The site on this bacterial antibiotic biosynthesis monooxygenase mixes nonpolar helical side chains with charged and amide groups. A binder has to cover the greasy surface without stripping water from polar groups it cannot pair.

Target sequence: MSITRINEFHAKDGRADDLRKFLTSVIPAIESSAGCQSCQLLQSLDDPTRLVVVETWESVEAHQTAVKSIPPNNFAEIMKMLAETPKSAYFRSCDGK

Starting 63-residue minibinder: MSEELREIIEALLPAFEVGAKNKDDFEIKQYGRVLESMSKKASEEEQKEIRRMMREILKKYSQ

The two are predicted to dock like this:
Amino acid sequence: MSITRINEFHAKDGRADDLRKFLTSVIPAIESSAGCQSCQLLQSLDDPTRLVVVETWESVEAHQTAVKSIPPNNFAEIMKMLAETPKSAYFRSCDGK
Amino acid sequence: MSEELREIIEALLPAFEVGAKNKDDFEIKQYGRVLESMSKKASEEEQKEIRRMMREILKKYSQ
Repeated sequence: MSITRINEFHAKDGRADDLRKFLTSVIPAIESSAGCQSCQLLQSLDDPTRLVVVETWESVEAHQTAVKSIPPNNFAEIMKMLAETPKSAYFRSCDGK
Repeated sequence: MSEELREIIEALLPAFEVGAKNKDDFEIKQYGRVLESMSKKASEEEQKEIRRMMREILKKYSQ
């Protein structure tokens, strides 16, 4: 049964395009990680500075192992574009899938 | 430290603190790892100060 990780980002004013481009550029590496089933980048229609990455993983353990492999510089680049700390959590599908 | 590095540390410390506040061991360890890695670009004195700040954050939420 897969697990969904939802990551909410709020870009600083003037940095939304930079954040979108950077997240777009790292998605292929996320998708190639062991246990990753999908990764989708979404941008809010109401507030373009709010972006969401929705990932599905075989397990919480697969996600946490993959996160340990993220180069610290990539992590740092995302963080300096943000107006606030990202909000992230794990979810399970409720529709029986 | 460089302006870029300071900006990075200033973004990471609040994220580390949110993890500590929430008692989220995964987030504490992940942001701690990144903080330690980035701090290696700073002077030894700056590295000590960053480690001190992380310890104070953990102490603040240790209840």

All structures and binding effects described here were computed, not measured. Each mutant was built on the incumbent, the best design up to that point, and every mutation was in the binder.

## Mutant 1: positions 18, 38 and 41

Val18Glu, Met38Ala and Lys41Ala replaced a valine resting on target Thr85, a methionine spanning target Pro72, Asn73 and Ala76, and a lysine hydrogen-bonded to that asparagine. When they were modeled, the complex was destabilized. None of the replacements held a steady contact, the alanines probably being too short.

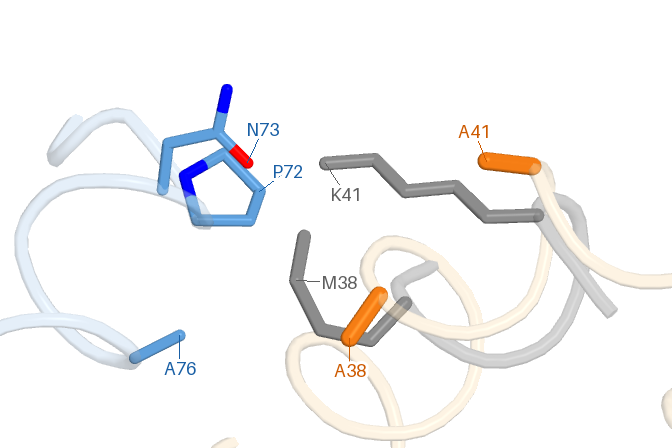
Met38Ala and Lys41Ala (old side chains gray, new ones orange) with target Pro72, Asn73 and Ala76 (blue). Each close-up shows one of several predicted models, with close polar atoms joined by dashes; some don't hold up in repeat predictions, and the text doesn't count them.

## Mutant 2: positions 7, 8 and 31

Glu7Leu, Ile8Val and Tyr31Glu altered, respectively, a salt bridge to target Lys12, packing against target Ala76 and Lys80, and contact with target Met79. The mutant was predicted to lose much of its affinity. No reliable binding mode emerged, perhaps because a carboxylate suited the nonpolar methionine poorly.

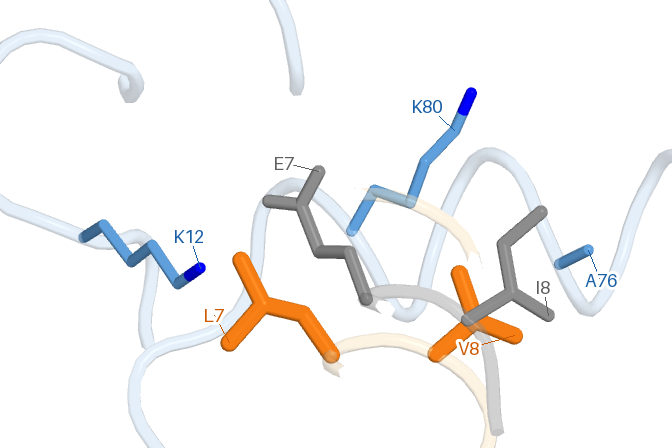
Ile8Val and Glu7Leu with target Lys12, Ala76 and Lys80.

## Mutant 3: positions 7 and 41

Glu7Asp and Lys41Leu changed the partners of target Lys12 and Asn73. The mutant was expected to bind more weakly than the incumbent. Both interactions vanished, plausibly because aspartate has less reach and leucine's side chain cannot hydrogen-bond.

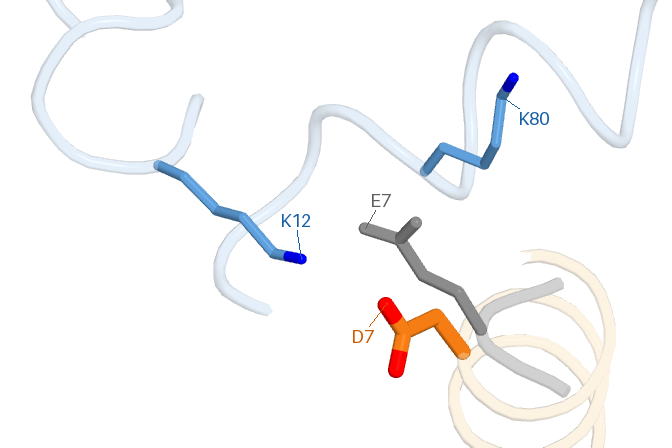
Glu7Asp with target Lys12 and Lys80.

## Mutant 4: positions 11, 27 and 31

Ala11Tyr and Tyr31Leu replaced two residues touching target Met79, while Glu27Tyr removed the acid paired with target Arg5. In the model, they rendered the binder far less sticky. It could not be placed with confidence, so crowding at position 11 and the missing salt bridge were only possible causes.

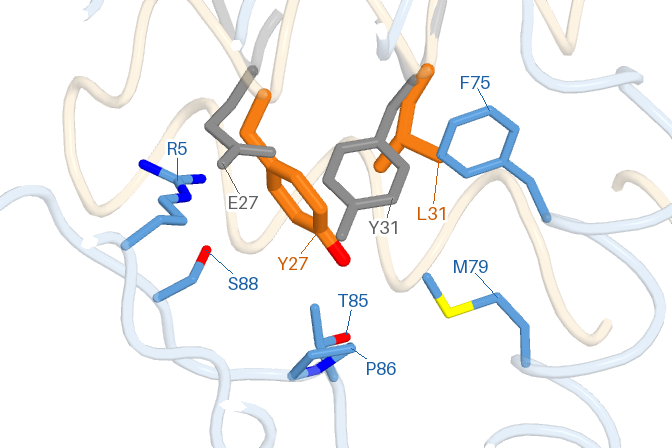
Glu27Tyr and Tyr31Leu with target Arg5, Phe75, Met79 and Thr85.

## Mutant 5: positions 7 and 33

Glu7Asp shortened the partner of target Lys12, and Arg33Lys replaced a hydrogen-bond donor to the backbone of target Ile70. This binder was predicted to stick worse than the incumbent. Lys33 bonded to the backbone of target Lys68 instead, and Asp7 again lacked a partner, making it a recurring suspect, though never tested alone.

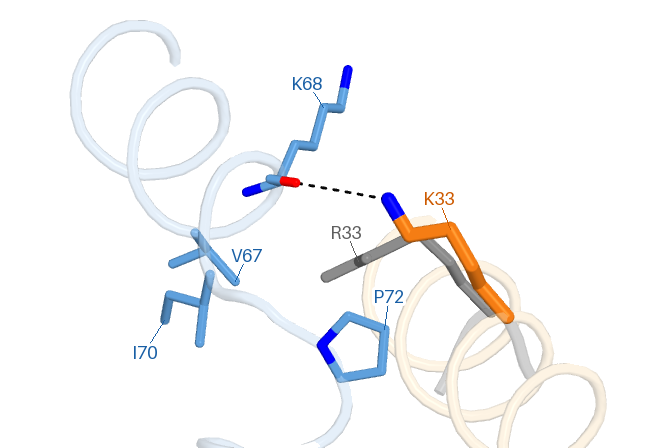
Arg33Lys with target Val67, Lys68, Ile70 and Pro72.

## Mutant 6: positions 14, 26 and 27

Pro14Lys, Phe26Ser and Glu27Trp replaced a proline grazing target Thr85, a ring lying on target His63, Gln64 and Val67, and the partner of target Arg5. The modeled complex was destabilized. All three newcomers made only glancing contacts, suggesting that nothing compensated for the lost ring packing and salt bridge.

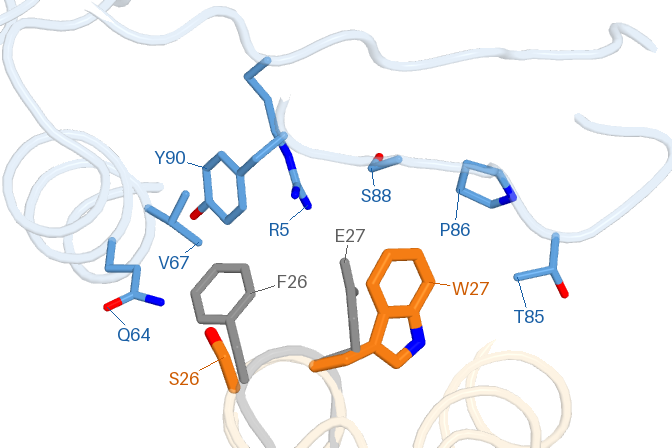
Phe26Ser and Glu27Trp with target Arg5, Gln64, Val67 and Thr85.

## Mutant 7: positions 4 and 34

Glu4Met removed an acid paired with target Lys80 but near target Glu77, and Val34Ala trimmed a residue seated on target Pro72 and Phe75. Predicted affinity fell sharply. No dependable structure resulted; a gap over the nonpolar patch may have compounded the loss of the salt bridge.

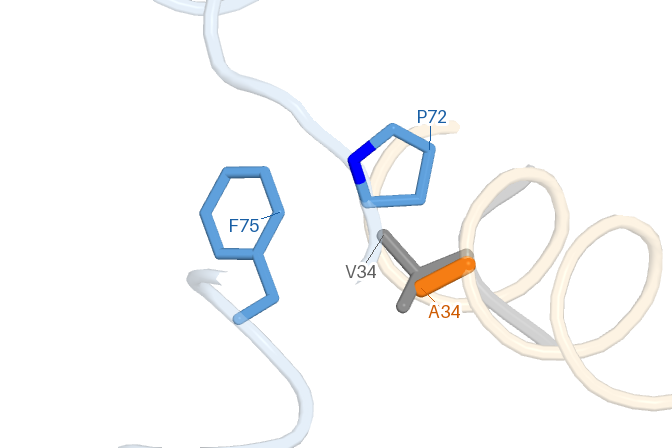
Val34Ala with target Pro72 and Phe75.

## Mutant 8: positions 8, 28 and 38

Ile8Lys and Met38Tyr changed two residues that met at target Ala76, while Ile28Val changed one without a lasting contact. Much weaker binding was expected. The binder's placement was uncertain, but Lys8 might have been repelled by target Lys80, and tyrosine might have been too bulky.

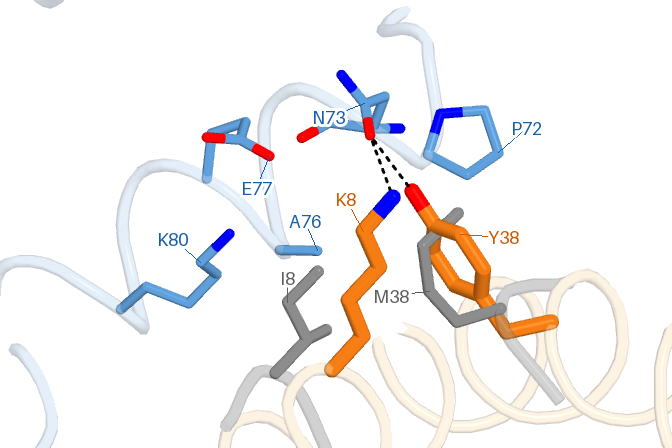
Met38Tyr and Ile8Lys with target Pro72, Asn73, Ala76 and Lys80.

## Mutant 9: positions 26 and 30

Phe26His altered the ring on target His63, Gln64 and Val67, and Gln30Asn shortened a residue touching target Val67 and Phe75. They made the modeled binder less sticky. Asn30 kept both contacts, whereas His26 lost target His63, hinting that a smaller, more polar ring fitted less well. Binder Val18 also left target Thr85.

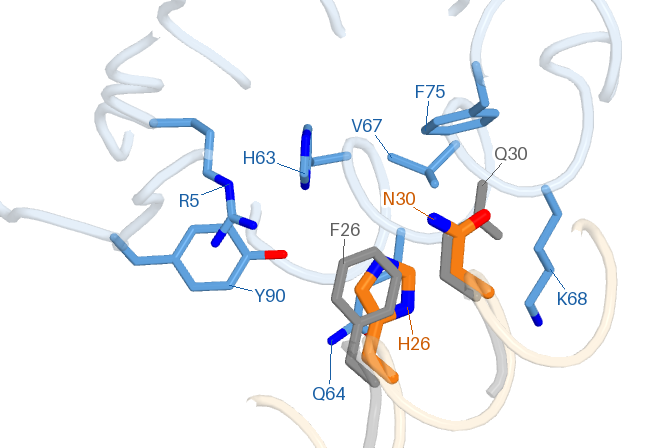
Phe26His and Gln30Asn with target His63, Gln64, Val67 and Phe75.

## Mutant 10: positions 26 and 33

Phe26Thr removed that same ring, and Arg33Ile removed the donor to target Ile70. This binder was computed to stick far worse than the incumbent. Thr26 hydrogen-bonded to target Gln64 and Tyr90, while Ile33 merely brushed target Lys68. The new bonds apparently could not repay the losses.

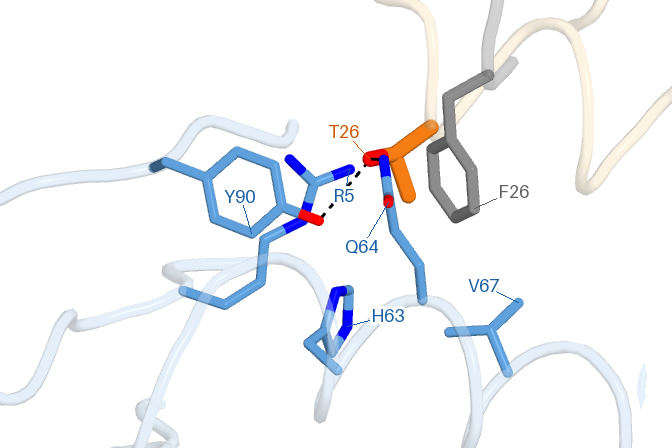
Phe26Thr with target His63, Gln64, Val67 and Tyr90.

## Mutant 11: positions 4, 11 and 27

Glu4Lys, Ala11Glu and Glu27Asp changed the partners of target Lys80, Met79 and Arg5, respectively. When they were modeled, the complex was greatly destabilized. No trustworthy arrangement was found; disturbed salt bridges and a charge against methionine were plausible reasons.

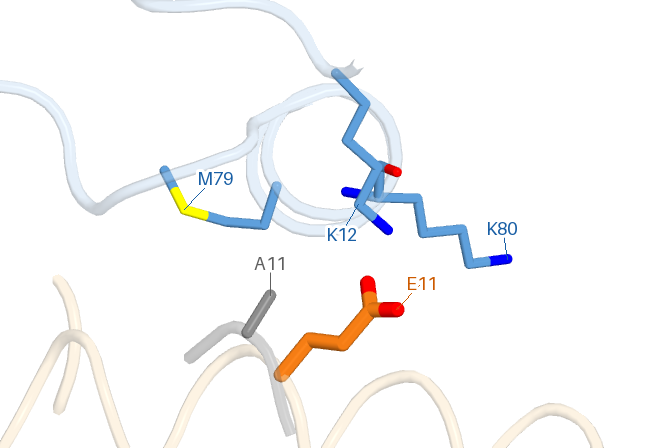
Ala11Glu with target Lys12, Met79 and Lys80.

## Mutant 12: positions 4 and 38

Glu4Asp shortened the partner of target Lys80, and Met38Gln replaced the residue across target Pro72, Asn73 and Ala76. The mutant was predicted to gain affinity and became the incumbent. Asp4 kept the salt bridge and also packed against the lysine, while Gln38 hydrogen-bonded to target Asn73 and still touched Ala76. Either added interaction could have helped.

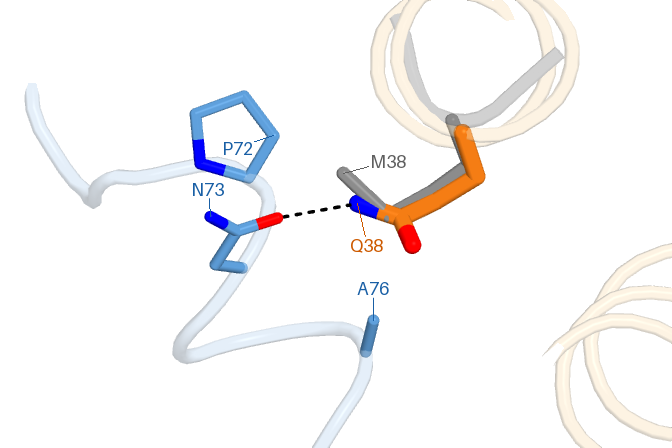
Met38Gln with target Pro72, Asn73 and Ala76.

## Mutant 13: positions 8, 26 and 31

Ile8Leu, Phe26Tyr and Tyr31Leu reshaped the residues on three target patches: Ala76 and Lys80; His63, Gln64 and Val67; and Phe75 and Met79. Binding was expected to be far weaker than the incumbent's. No convincing binding mode remained, suggesting that shape mattered beyond hydrophobicity at one or more of these positions.

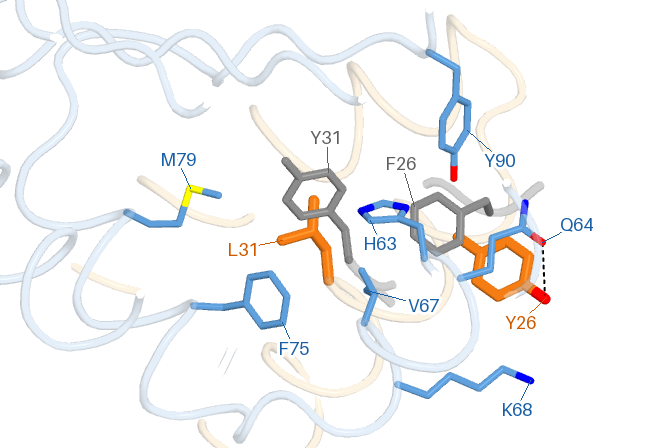
Phe26Tyr and Tyr31Leu with target His63, Gln64, Val67, Phe75 and Met79.

## Mutant 14: positions 14, 33 and 38

Pro14Ile changed the proline beside target Thr85, while Arg33Lys and Gln38Tyr replaced the hydrogen-bond partners of target Ile70 and Asn73. They rendered the modeled binder much less sticky. It shifted, with Ile14 on target Met79, Tyr38 on target Pro72 and Lys33 unengaged, and its salt bridges rearranged. Added bulk may have forced the move.

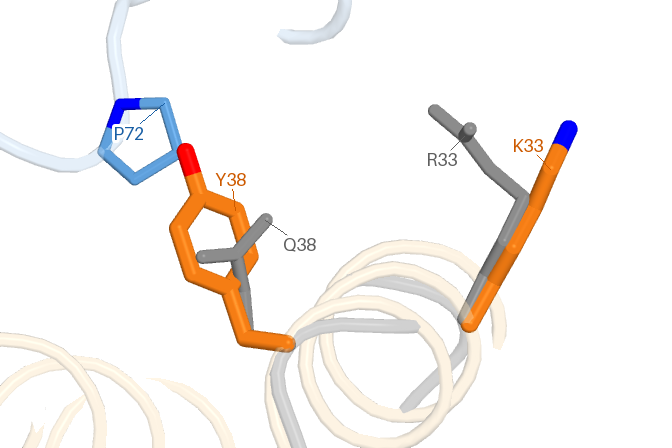
Gln38Tyr and Arg33Lys with target Pro72, the old binder overlaid on the new pose.

## Mutant 15: positions 14, 30 and 38

Pro14Ala replaced that proline, Gln30Leu the amide on target Val67 and Phe75, and Gln38Leu the amide bonded to target Asn73. This binder was predicted to stick better, and all three mutations were carried forward. Ala14 still skimmed target Thr85, Leu30 kept both contacts, and Leu38 covered target Pro72 and Ala76. Nonpolar burial, or relief of proline's helix strain, may have outweighed the polar bonds lost at binder positions 4, 33 and 38.

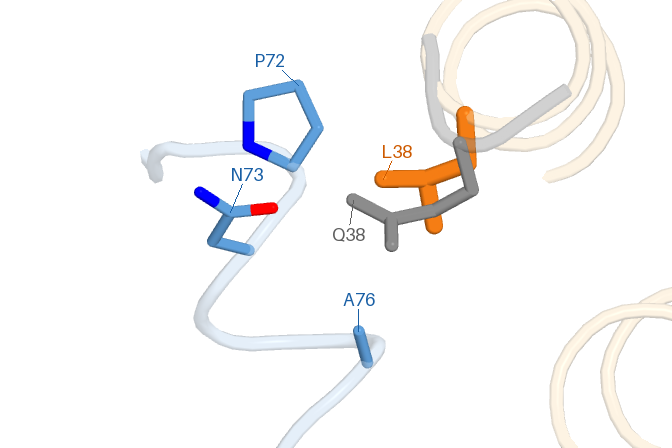
Gln38Leu with target Pro72, Asn73 and Ala76.

## Mutant 16: positions 4, 7 and 30

Asp4Glu and Glu7Ser changed residues that by then had no stable partners, and Leu30Lys changed the one on target Val67 and Phe75. The modeled complex was stabilized, making this the incumbent. Glu4 regained the salt bridge to target Lys80, a likely contributor, while Ser7 stayed free. Lys30 kept the packing, presumably through its methylenes, despite lying near the like charge of target Arg5.

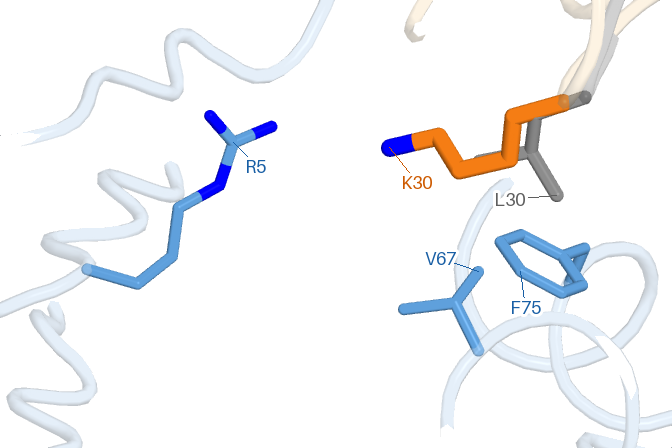
Leu30Lys with target Arg5, Val67 and Phe75.

## Mutant 17: positions 12 and 41

Leu12Met and Lys41Arg changed a residue against target Met79 and the donor to target Asn73. A large loss of affinity was predicted. Met12 touched target Phe75 as well as Met79, and Arg41 kept the hydrogen bond, so the contacts did not explain the loss.

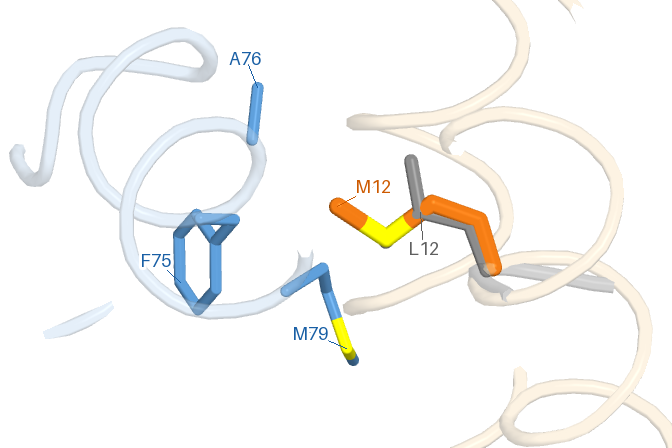
Leu12Met with target Phe75, Ala76 and Met79.

## Mutant 18: positions 30 and 55

Lys30Asn shortened the residue on target Val67 and Phe75, and Arg55Lys changed one with no steady contact. Binding was expected to be about as tight, and the incumbent stayed. Asn30 only grazed those residues, but relieved repulsion from target Arg5 and new packing of binder Tyr31 on target Phe75 may have compensated.

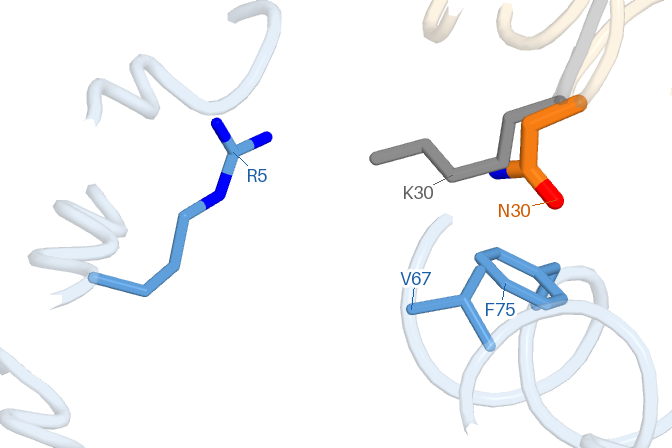
Lys30Asn with target Arg5, Val67 and Phe75.

## What the predictions favored

Mutant 16 was the best design overall, with far better predicted binding than the start. Its net mutations were Glu7Ser, Pro14Ala, Gln30Lys and Met38Leu.

Final sequence: MSEELRSIIEALLAAFEVGAKNKDDFEIKKYGRVLESLSKKASEEEQKEIRRMMREILKKYSQ

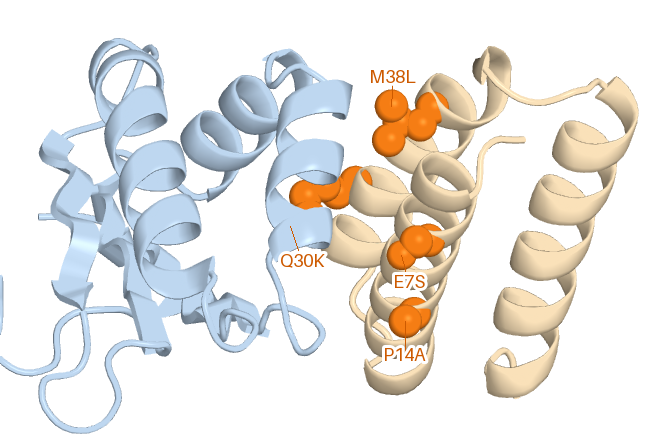
The final complex, target pale blue and binder pale orange, with side chains that differ from the start as orange spheres.

The predictions favored closely fitted nonpolar side chains on two binder helices: Ile8 on target Ala76 and Lys80; Ala11, Leu12 and Tyr31 around target Met79; Val18 on target Thr85; Phe26 on target His63, Gln64 and Val67; and Val34 on target Pro72 and Phe75. Around these, they favored long polar side chains: Glu4 and Glu27 for target Lys80 and Arg5, Arg33 for the target backbone, and Lys41 for target Asn73.

Binder position 30 accepted several chemistries, and improved designs carried serine at 7, alanine at 14, and glutamine or leucine at 38. The predictions disfavored mutants with charges at 8, 11 or 31, alanine at 34, alanine or tyrosine at 38, or any tested replacement of Phe26 or Glu27. Because mutations always came in groups, each single-position preference remained an inference.